The target is a bacterial transcriptional regulator of the MerR family. Its binding site combines a loop region around a phenylalanine with helical surfaces bearing both nonpolar and charged side chains. The binder is a helical minibinder of 91 residues. All structures and outcomes here come from a structural model, so they are plausible predictions that no experiment has checked.

Target sequence: MRRLRRAWSSRWSAASSQCCGSSCWARPSSRSSSRSTNLSTRTNARSPQTSFGDIDKPLYTISVAAEILETHPRTLMLYEDAQLLEPHRTATNRRRYSPRDIVKVQVIQNLTREKGVTLAGVRHILSLFEVMKRHRVEPPAELREVFDRYAQII

Starting binder, the first lead: GRRDEDEEEAQAFLDNFFHFLLLLAGKKSKKFKKLIEKYKKKAESGDNAEEAVDKALKEFEKNSDASKRDKRIARAIAKHTKRYIRRRRRS

Co-folded model of the target and the binder:
């Protein structure tokens, strides 16, 4: 369990065989966009940003993101280490946060600060939120606001 | 060009600022969405982009349903967006 984080990221970048099309189809992290295969673009037409900016555009440095979120850069790195964030990395390996990343951190902060959830618990709750959205299940009332916020970026 | 990258970057921040206001507002009324789209179009004309950002921010801040934290986040994003707009103008 302790080494799974590193193995997971390397496996996902290998364009693994599990990309029988479906996971490539659902790749919101196409932020890196090294994908030259544009056949899935028909399924990747994201309507939320057609008249507005691209929420996956890597815009904010770590210091600016931390300022916006009223937190410390070290905290954002902690979320990355917990596999809750995967910010874009520039050619010089510097982090850039997207609007989606900012909203995701806002959700994480609500769950930790307001609901008293551990970081490990946050991963599970976010996974459950994704299932609830996919199946159109309403969350418990005390989680509705944070669920609605997270649902806007998934 | 070198300044073309600054222009593209400033436009990306500007576009995403207006999108952020809609994300933070959540299921806001159609009136608010139309108002934000109006300010976005004004900002795209180029000569009053900072004013458009400020007016959109003020309209968002009038929303009693938005939390104090969301308003602080919107202000911080507006602050940084205006910095990138100003860099564009120094050409």
């Amino acid at each position: 369990m302790r080494r799974l984080r590193r193995a997971w990221s390397s496996r996902w970048s290998a364009a693994s065989s599990q990309c029988c099309g479906s996971s490539c189809w659902a790749r919101p992290s196409s932020r890196s966009s090294s994908r030259s295969t544009n056949l899935s673009t028909r399924t990747n037409a994201r309507s939320p940003q057609t008249s507005f900016g691209d929420i996956d555009k890597p815009l904010y440095t770590i210091s600016v993101a931390a300022e916006i979120l009223e937190t410390h850069p070290r905290t954002l790195m902690l979320y990355e280490d917990a596999q809750l964030l995967e910010p874009h990395r520039t050619a010089t390996n510097r982090r850039r946060y997207s609007p989606r990343d900012i909203v995701k951190v806002q959700v994480i902060q609500n769950l930790t600060r307001e609901k008293g959830v551990t970081l490990a618990g946050v991963r599970h709750i976010l996974s459950l939120f994704e299932v609830m959205k996919r199946h159109r299940v309403e969350p418990p009332a005390e989680l509705r606001e944070v669920f609605d916020r997270y649902a806007q970026i998934i | 060009g070198r300044r073309d990258e600054d222009e593209e970057e400033a436009q990306a921040f500007l576009d995403n600022f207006f999108h952020f206001l809609l994300l933070l507002a959540g299921k806001k009324s159609k009136k608010f969405k139309k108002l934000i789209e109006k300010y976005k179009k004004k900002a795209e004309s180029g000569d009053n982009a900072e004013e458009a950002v400020d007016k959109a921010l003020k309209e968002f801040e009038k929303n009693s349903d938005a939390s104090k934290r969301d308003k602080r986040i919107a202000r911080a994003i507006a602050k940084h967006t205006k910095r990138y707009i100003r860099r564009r103008r120094r050409s």

## Trial 1

Q: In binder helix 1, Phe18 grazes target Phe52, and the backbone of Leu23 hydrogen-bonds to target Gln152. What does F18D/L23W do?

A: Computed binding goes down sharply. Asp18 makes no lasting contact, while Trp23 lies against target Ile55 and Pro99 without the backbone bond. The bulky ring may displace the helix, though the new charge could also contribute.

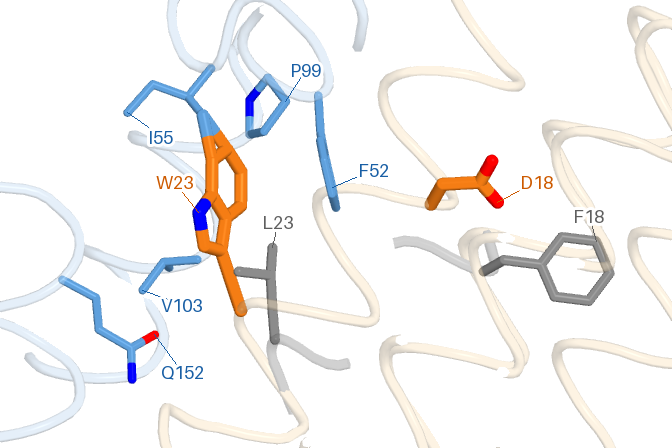
F18D/L23W near target Phe52, Ile55, Pro99 and Gln152, with old side chains gray, new ones orange and target residues blue. Here and below, any dashes link polar atoms that lie close in one sampled model; the text goes by what most predictions agree on, which may be fewer bonds.

## Trial 2

Q: Binder Phe13 rests on target Leu59 and Tyr60, and Asn16 on target Gly53, Leu59 and Pro99. How does F13A/N16D fare?

A: It is predicted to diminish binding greatly. Ala13 hardly reaches Leu59, and Asp16 keeps Leu59 and Pro99 but loses Gly53. Removing a ring and placing a charge against nonpolar residues may both be costly.

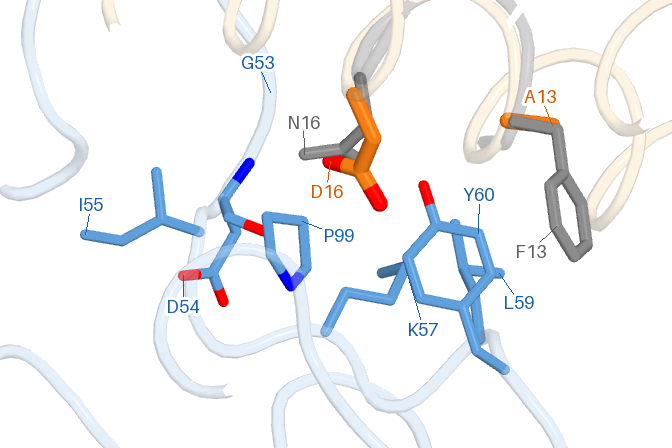
F13A/N16D beside target Gly53, Leu59, Tyr60 and Pro99.

## Trial 3

Q: The backbones of binder Leu23 and Leu24 hydrogen-bond to target Gln152 and Arg149, respectively. What follows from L23Q/L24W?

A: Predicted binding falls steeply. Both bonds disappear, and binder Phe20 leaves target Tyr60 and Pro99. Side chains can evidently matter even where the backbone does the bonding, perhaps by setting how the helix end sits.

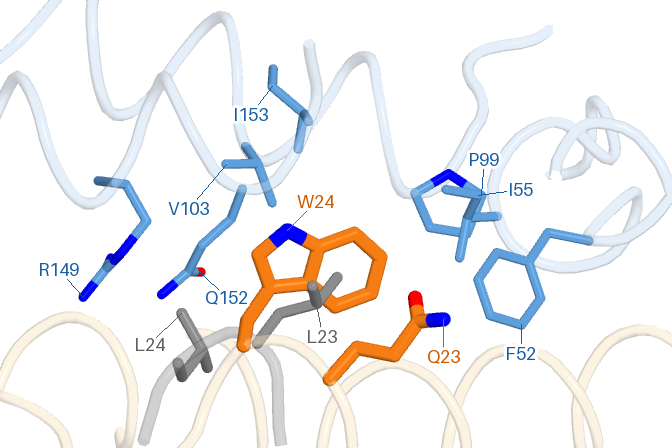
L23Q/L24W near target Arg149 and Gln152.

## Trial 4

Q: Binder Phe13 and Asn16 share target Leu59 as a partner. What is the effect of F13P/N16H?

A: Computed binding goes down. The binder shifts, Pro13 has no stable contact, and His16 extends to target Asp54 and Lys57. Proline lacks the backbone NH a helix needs, so distortion could outweigh the histidine's wider reach.

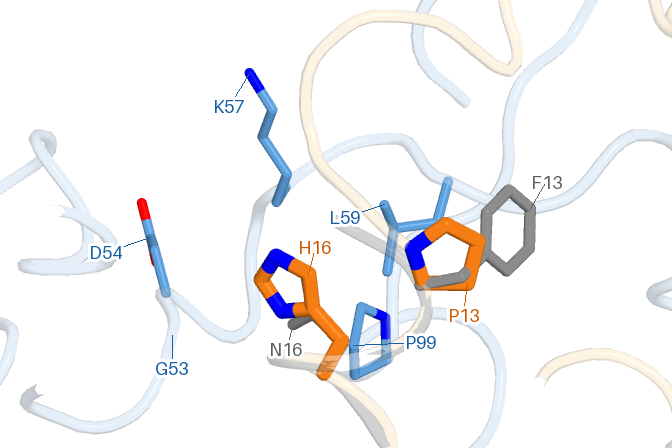
F13P/N16H near target Asp54, Lys57 and Leu59, with the old binder laid onto the new pose.

## Trial 5

Q: Binder Phe13 covers target Leu59 and Tyr60, while Arg72 in helix 4 forms a salt bridge with target Glu70. What about F13I/R72H?

A: The pair is predicted to diminish binding. Ile13 only brushes Leu59, and His72 touches Glu70 without the salt bridge. Isoleucine's shorter reach and histidine's usual lack of charge are both plausible causes.

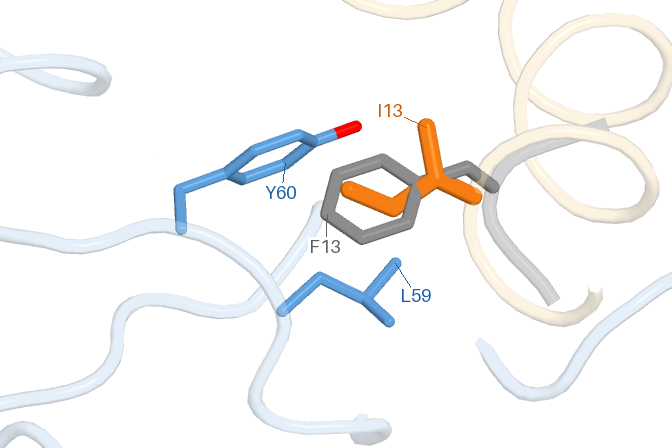
F13I beside target Leu59 and Tyr60.

## Trial 6

Q: Binder Arg69 hydrogen-bonds to target Gln109 and the Leu69 backbone, close to the like-charged target Arg113. Binder Ala76 touches target Ile68. What does R69N/A76V bring?

A: Computed binding stays about level. Asn69 loses those bonds, while Val76 adds contact with target Glu67. Relief of charge repulsion, or the extra packing, may offset the loss.

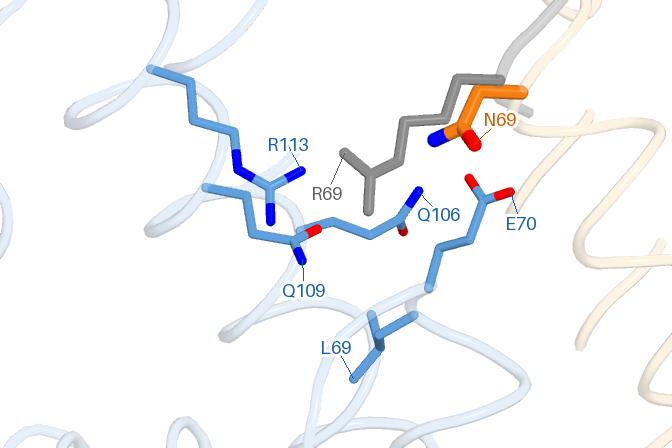
R69N near target Leu69, Gln109 and Arg113.

## Trial 7

Q: Binder Ala76 and Ile77 both lean on target Ile68. What happens with A76G/I77S?

A: Predicted binding drops. Gly76 and Ser77 only skim Ile68. The smaller residues probably leave this nonpolar patch poorly covered, and glycine may also loosen the helix.

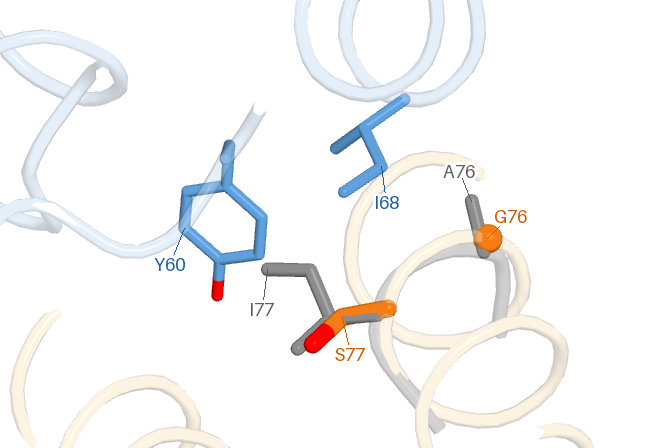
A76G/I77S beside target Tyr60 and Ile68.

## Trial 8

Q: Binder Phe13 meets target Leu59 and Tyr60, and Lys40 in helix 2 meets target Phe52. How does F13R/K40N compare?

A: Computed binding is essentially unchanged. Arg13 lies along Leu59 and hydrogen-bonds to its backbone, while Asn40 still touches Phe52. A long side chain with a polar tip can apparently stand in for the ring at position 13.

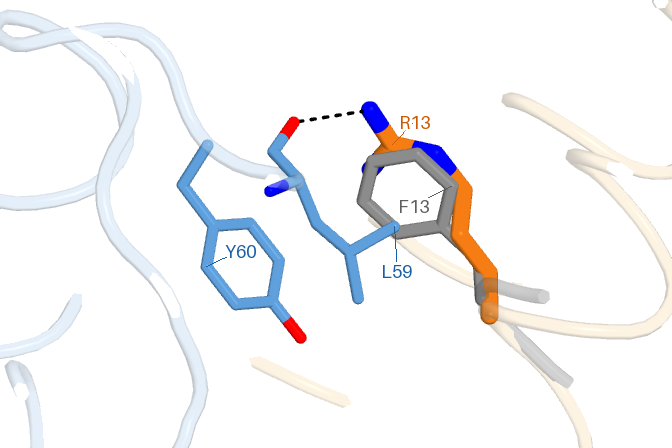
F13R beside target Leu59 and Tyr60.

## Trial 9

Q: Binder Glu37 touches target Phe52, and Arg69 bonds to target Leu69 and Gln109. What comes of E37I/R69H?

A: Predicted binding holds roughly steady. Ile37 keeps the Phe52 contact, and His69 trades the hydrogen bonds for packing against target Gln106. As in trial 6, those bonds seem dispensable, possibly because the repulsion from target Arg113 goes with them.

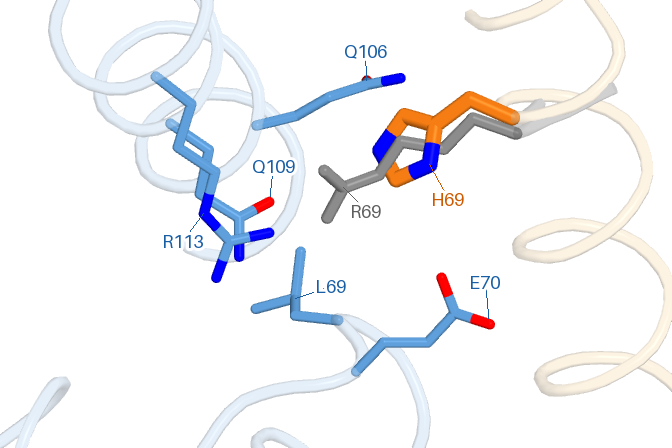
R69H near target Gln106, Gln109 and Arg113.

## Trial 10

Q: Binder Phe13 sits against target Leu59 and Tyr60, whereas Ile36 grazes target Phe52. What does F13V/I36V do?

A: Computed binding goes down. Val36 settles against Phe52, but Val13 scarcely reaches Leu59. As with alanine and isoleucine, lost coverage at position 13 is a likely cause, though no trial changes that position alone.

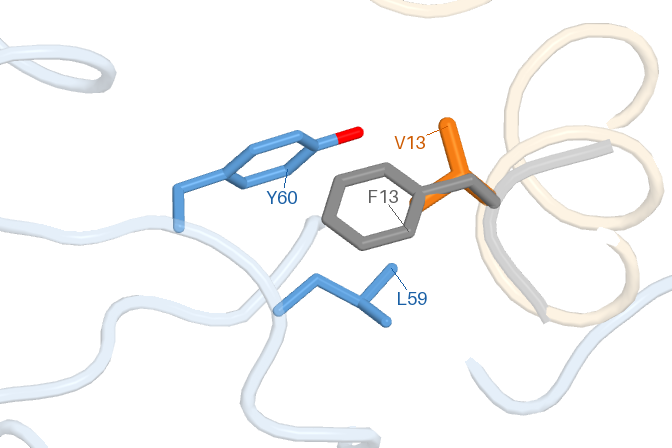
F13V beside target Leu59 and Tyr60.

## Trial 11

Q: Binder Arg69 bonds to target Leu69 and Gln109, and Ile77 contacts target Ile68. What is the result of R69Y/I77L?

A: A large loss of binding is predicted. Tyr69 retains both bonds and Leu77 adds target Tyr60, but the binder sits differently. The contacts do not explain the loss, although the shift hints at a poor fit.

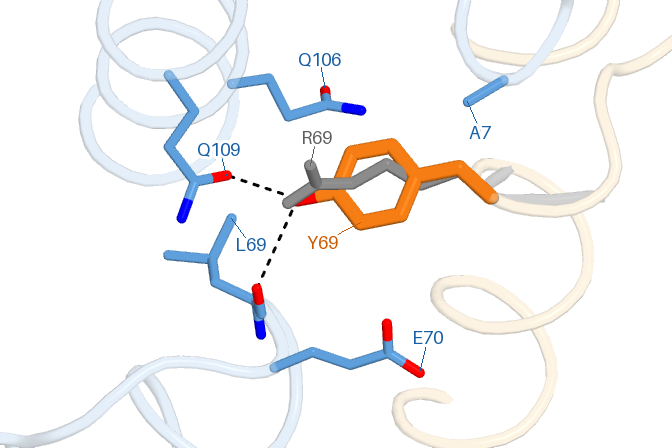
R69Y near target Leu69 and Gln109, with the old binder laid onto the new pose.

## Trial 12

Q: Binder Arg72 pairs with target Glu70, and Ile77 rests on target Ile68. How does R72K/I77L fare?

A: It is predicted to diminish binding. Lys72 preserves the salt bridge, and Leu77 again touches target Tyr60 and Ile68, so the contacts offer little explanation. Leu77 is common to this trial and the previous one, which casts suspicion on its shape without proving it responsible.

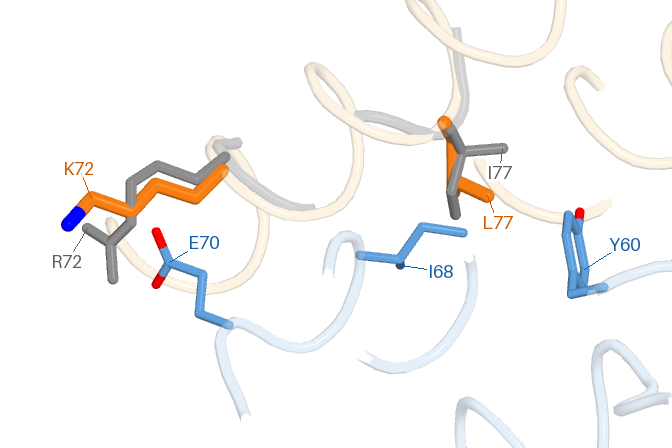
R72K/I77L near target Tyr60, Ile68 and Glu70.

## Trial 13

Q: Binder Lys40 touches target Phe52, while Ala49 in helix 3 has no regular target contact. What follows from K40Y/A49P?

A: Computed binding goes up, and both substitutions enter the current lead. Tyr40 lies against Phe52, Pro49 stays off the target, and binder Asn16 gains a hydrogen bond to the target Asp54 backbone. Aromatic packing may help, as may local stiffening by proline, but the two cannot be separated.

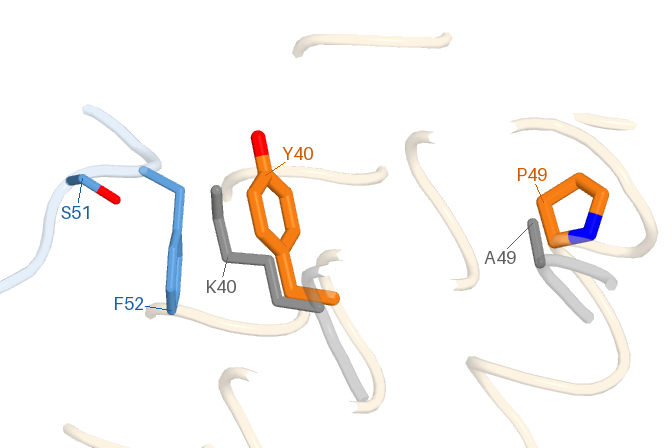
K40Y/A49P, with target Ser51 and Phe52.

## Trial 14

Q: In the current lead, binder His19 touches target Phe52 and Gly53 and hydrogen-bonds to the Phe52 backbone. Binder Arg88 makes no lasting contact. What does H19F/R88A do?

A: It is predicted to boost binding, and both substitutions are carried forward. Phe19 gives up the hydrogen bond but nestles among target Pro48, Thr50, Phe52, Gly53 and Ile55. This broader packing is the likelier cause, though an indirect effect of Ala88, which stays off the target, remains possible.

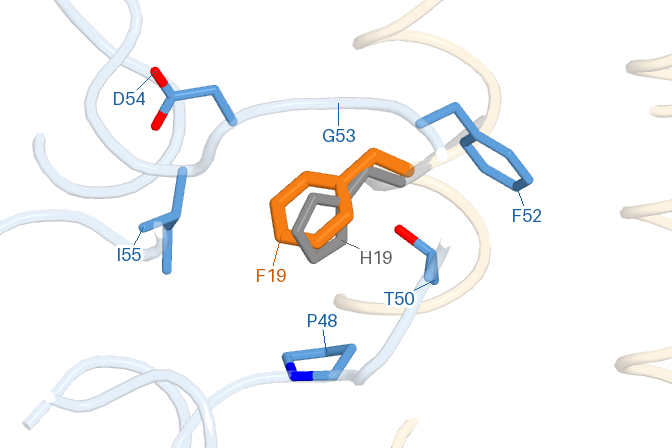
H19F among target Pro48, Thr50, Phe52, Gly53 and Ile55.

## Trial 15

Q: Neither binder Lys27, in a loop, nor Ser45, in helix 2, contacts the target consistently. What about K27R/S45A?

A: Computed binding hardly moves. Neither new residue forms a stable contact, so these mild substitutions probably leave the interface alone.

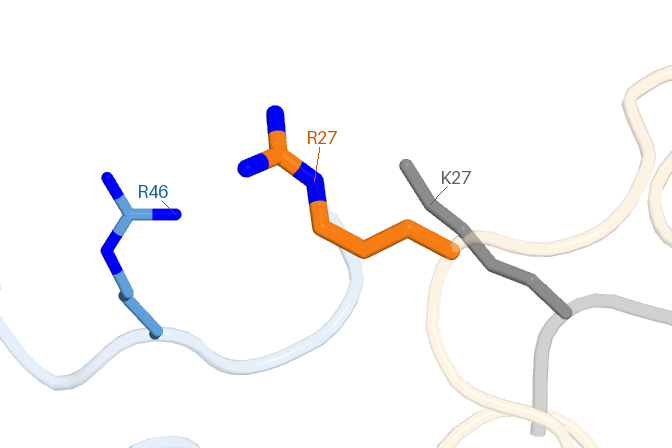
K27R, shown with target Arg46.

## Trial 16

Q: Binder Lys27 has no regular partner, and Ala76 touches target Ile68. How does K27R/A76T compare?

A: Predicted binding remains much the same. Arg27 stays free, while Thr76 contacts target Glu67 and Ile68, as valine did. Position 76 seems to accept a small branched residue without clear benefit.

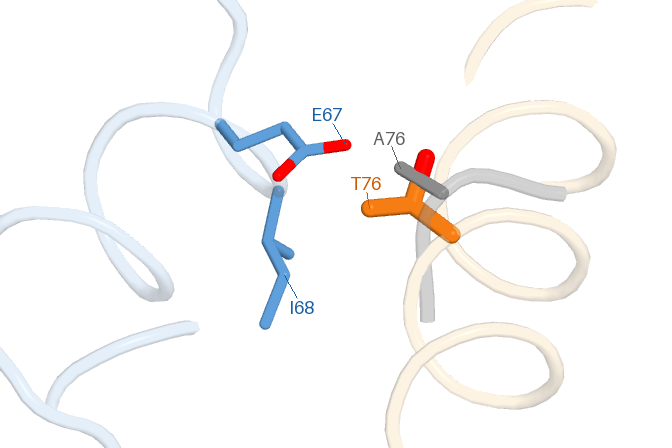
A76T beside target Glu67 and Ile68.

## Trial 17

Q: Binder Phe13 covers target Leu59 and Tyr60, while Asn16 touches Leu59 and bonds to the target Asp54 backbone. What happens with F13M/N16L?

A: Computed binding goes down sharply. Met13 keeps both partners, but Leu16 cannot make the side-chain hydrogen bond. The binder moves, parting Phe19 from target Phe52 and Gly53 and breaking Leu23's bond to target Gln152. Losing the polar anchor at position 16 may be the trigger.

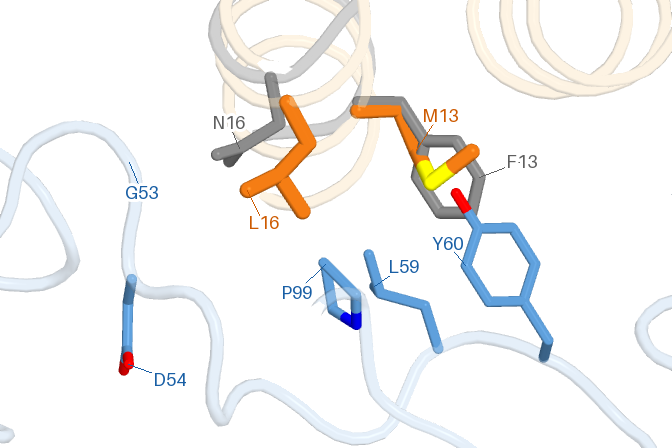
F13M/N16L near target Asp54, Leu59 and Tyr60, with the old binder laid onto the new pose.

## Trial 18

Q: Binder Phe13 and Asn16 both meet target Leu59, with Asn16 also bonded to target Asp54. What does F13Y/N16Y bring?

A: It is predicted to diminish binding greatly. Both tyrosines contact target Leu59 and Tyr60, and Tyr13 bonds to the Leu59 backbone. However, the binder shifts and loses its bonds to target Asp54, Arg149 and Gln152. Tyr16 may be too bulky, so that local gains cost contacts farther along the helix.

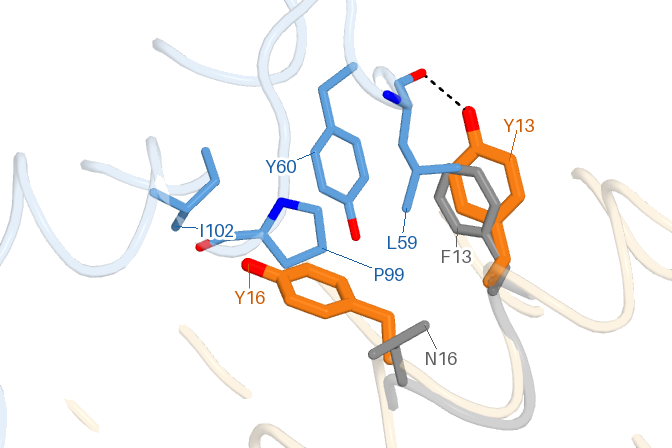
F13Y/N16Y near target Leu59, Tyr60 and Pro99, with the old binder laid onto the new pose.

## The best design

The best design is the lead from trial 14, carrying H19F/K40Y/A49P/R88A. It is predicted to bind better than the starting design, and its interface is modelled with confidence.

Final sequence: GRRDEDEEEAQAFLDNFFFFLLLLAGKKSKKFKKLIEKYYKKAESGDNPEEAVDKALKEFEKNSDASKRDKRIARAIAKHTKRYIRRARRS

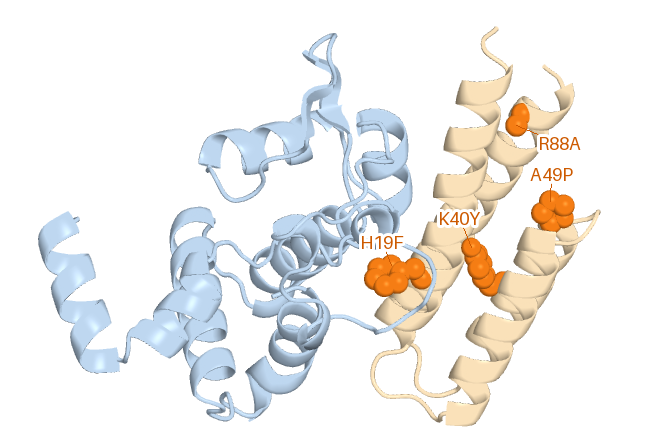
The final complex, with the target pale blue, the binder pale orange and side chains that differ from the start as orange spheres.

## What this target wants

The predictions favor nonpolar and aromatic packing around the target's Phe52 loop, supplied by binder Phe18, Phe19, Leu22 and Tyr40. Along helix 1, they favor Phe20 against target Pro99, Ile102 and Val103, and leucines at 23 and 24, whose backbones bond to target Gln152 and Arg149. Position 13 appears to need enough reach to cover target Leu59, as phenylalanine or arginine provides. Position 16 suits a compact, neutral, polar asparagine, since every design replacing it fares worse, though always with position 13 also changed.

On helix 4, the favored arrangement keeps Ile77 and a small residue at 76 against target Ile68. Binder Asp70, Arg72 and Lys79 form salt bridges with target Arg149, Glu70 and Glu67, respectively, although positions 70 and 79 are never varied. Position 69 tolerates asparagine or histidine.

With the caveat that all substitutions come in pairs, the predictions argue against short residues or proline at binder position 13, charge or bulk at 16, aspartate at 18, tryptophan at 23 or 24, tyrosine at 69, glycine at 76, and serine or leucine at 77. Added contacts look worthwhile only when the rest of the binder stays seated.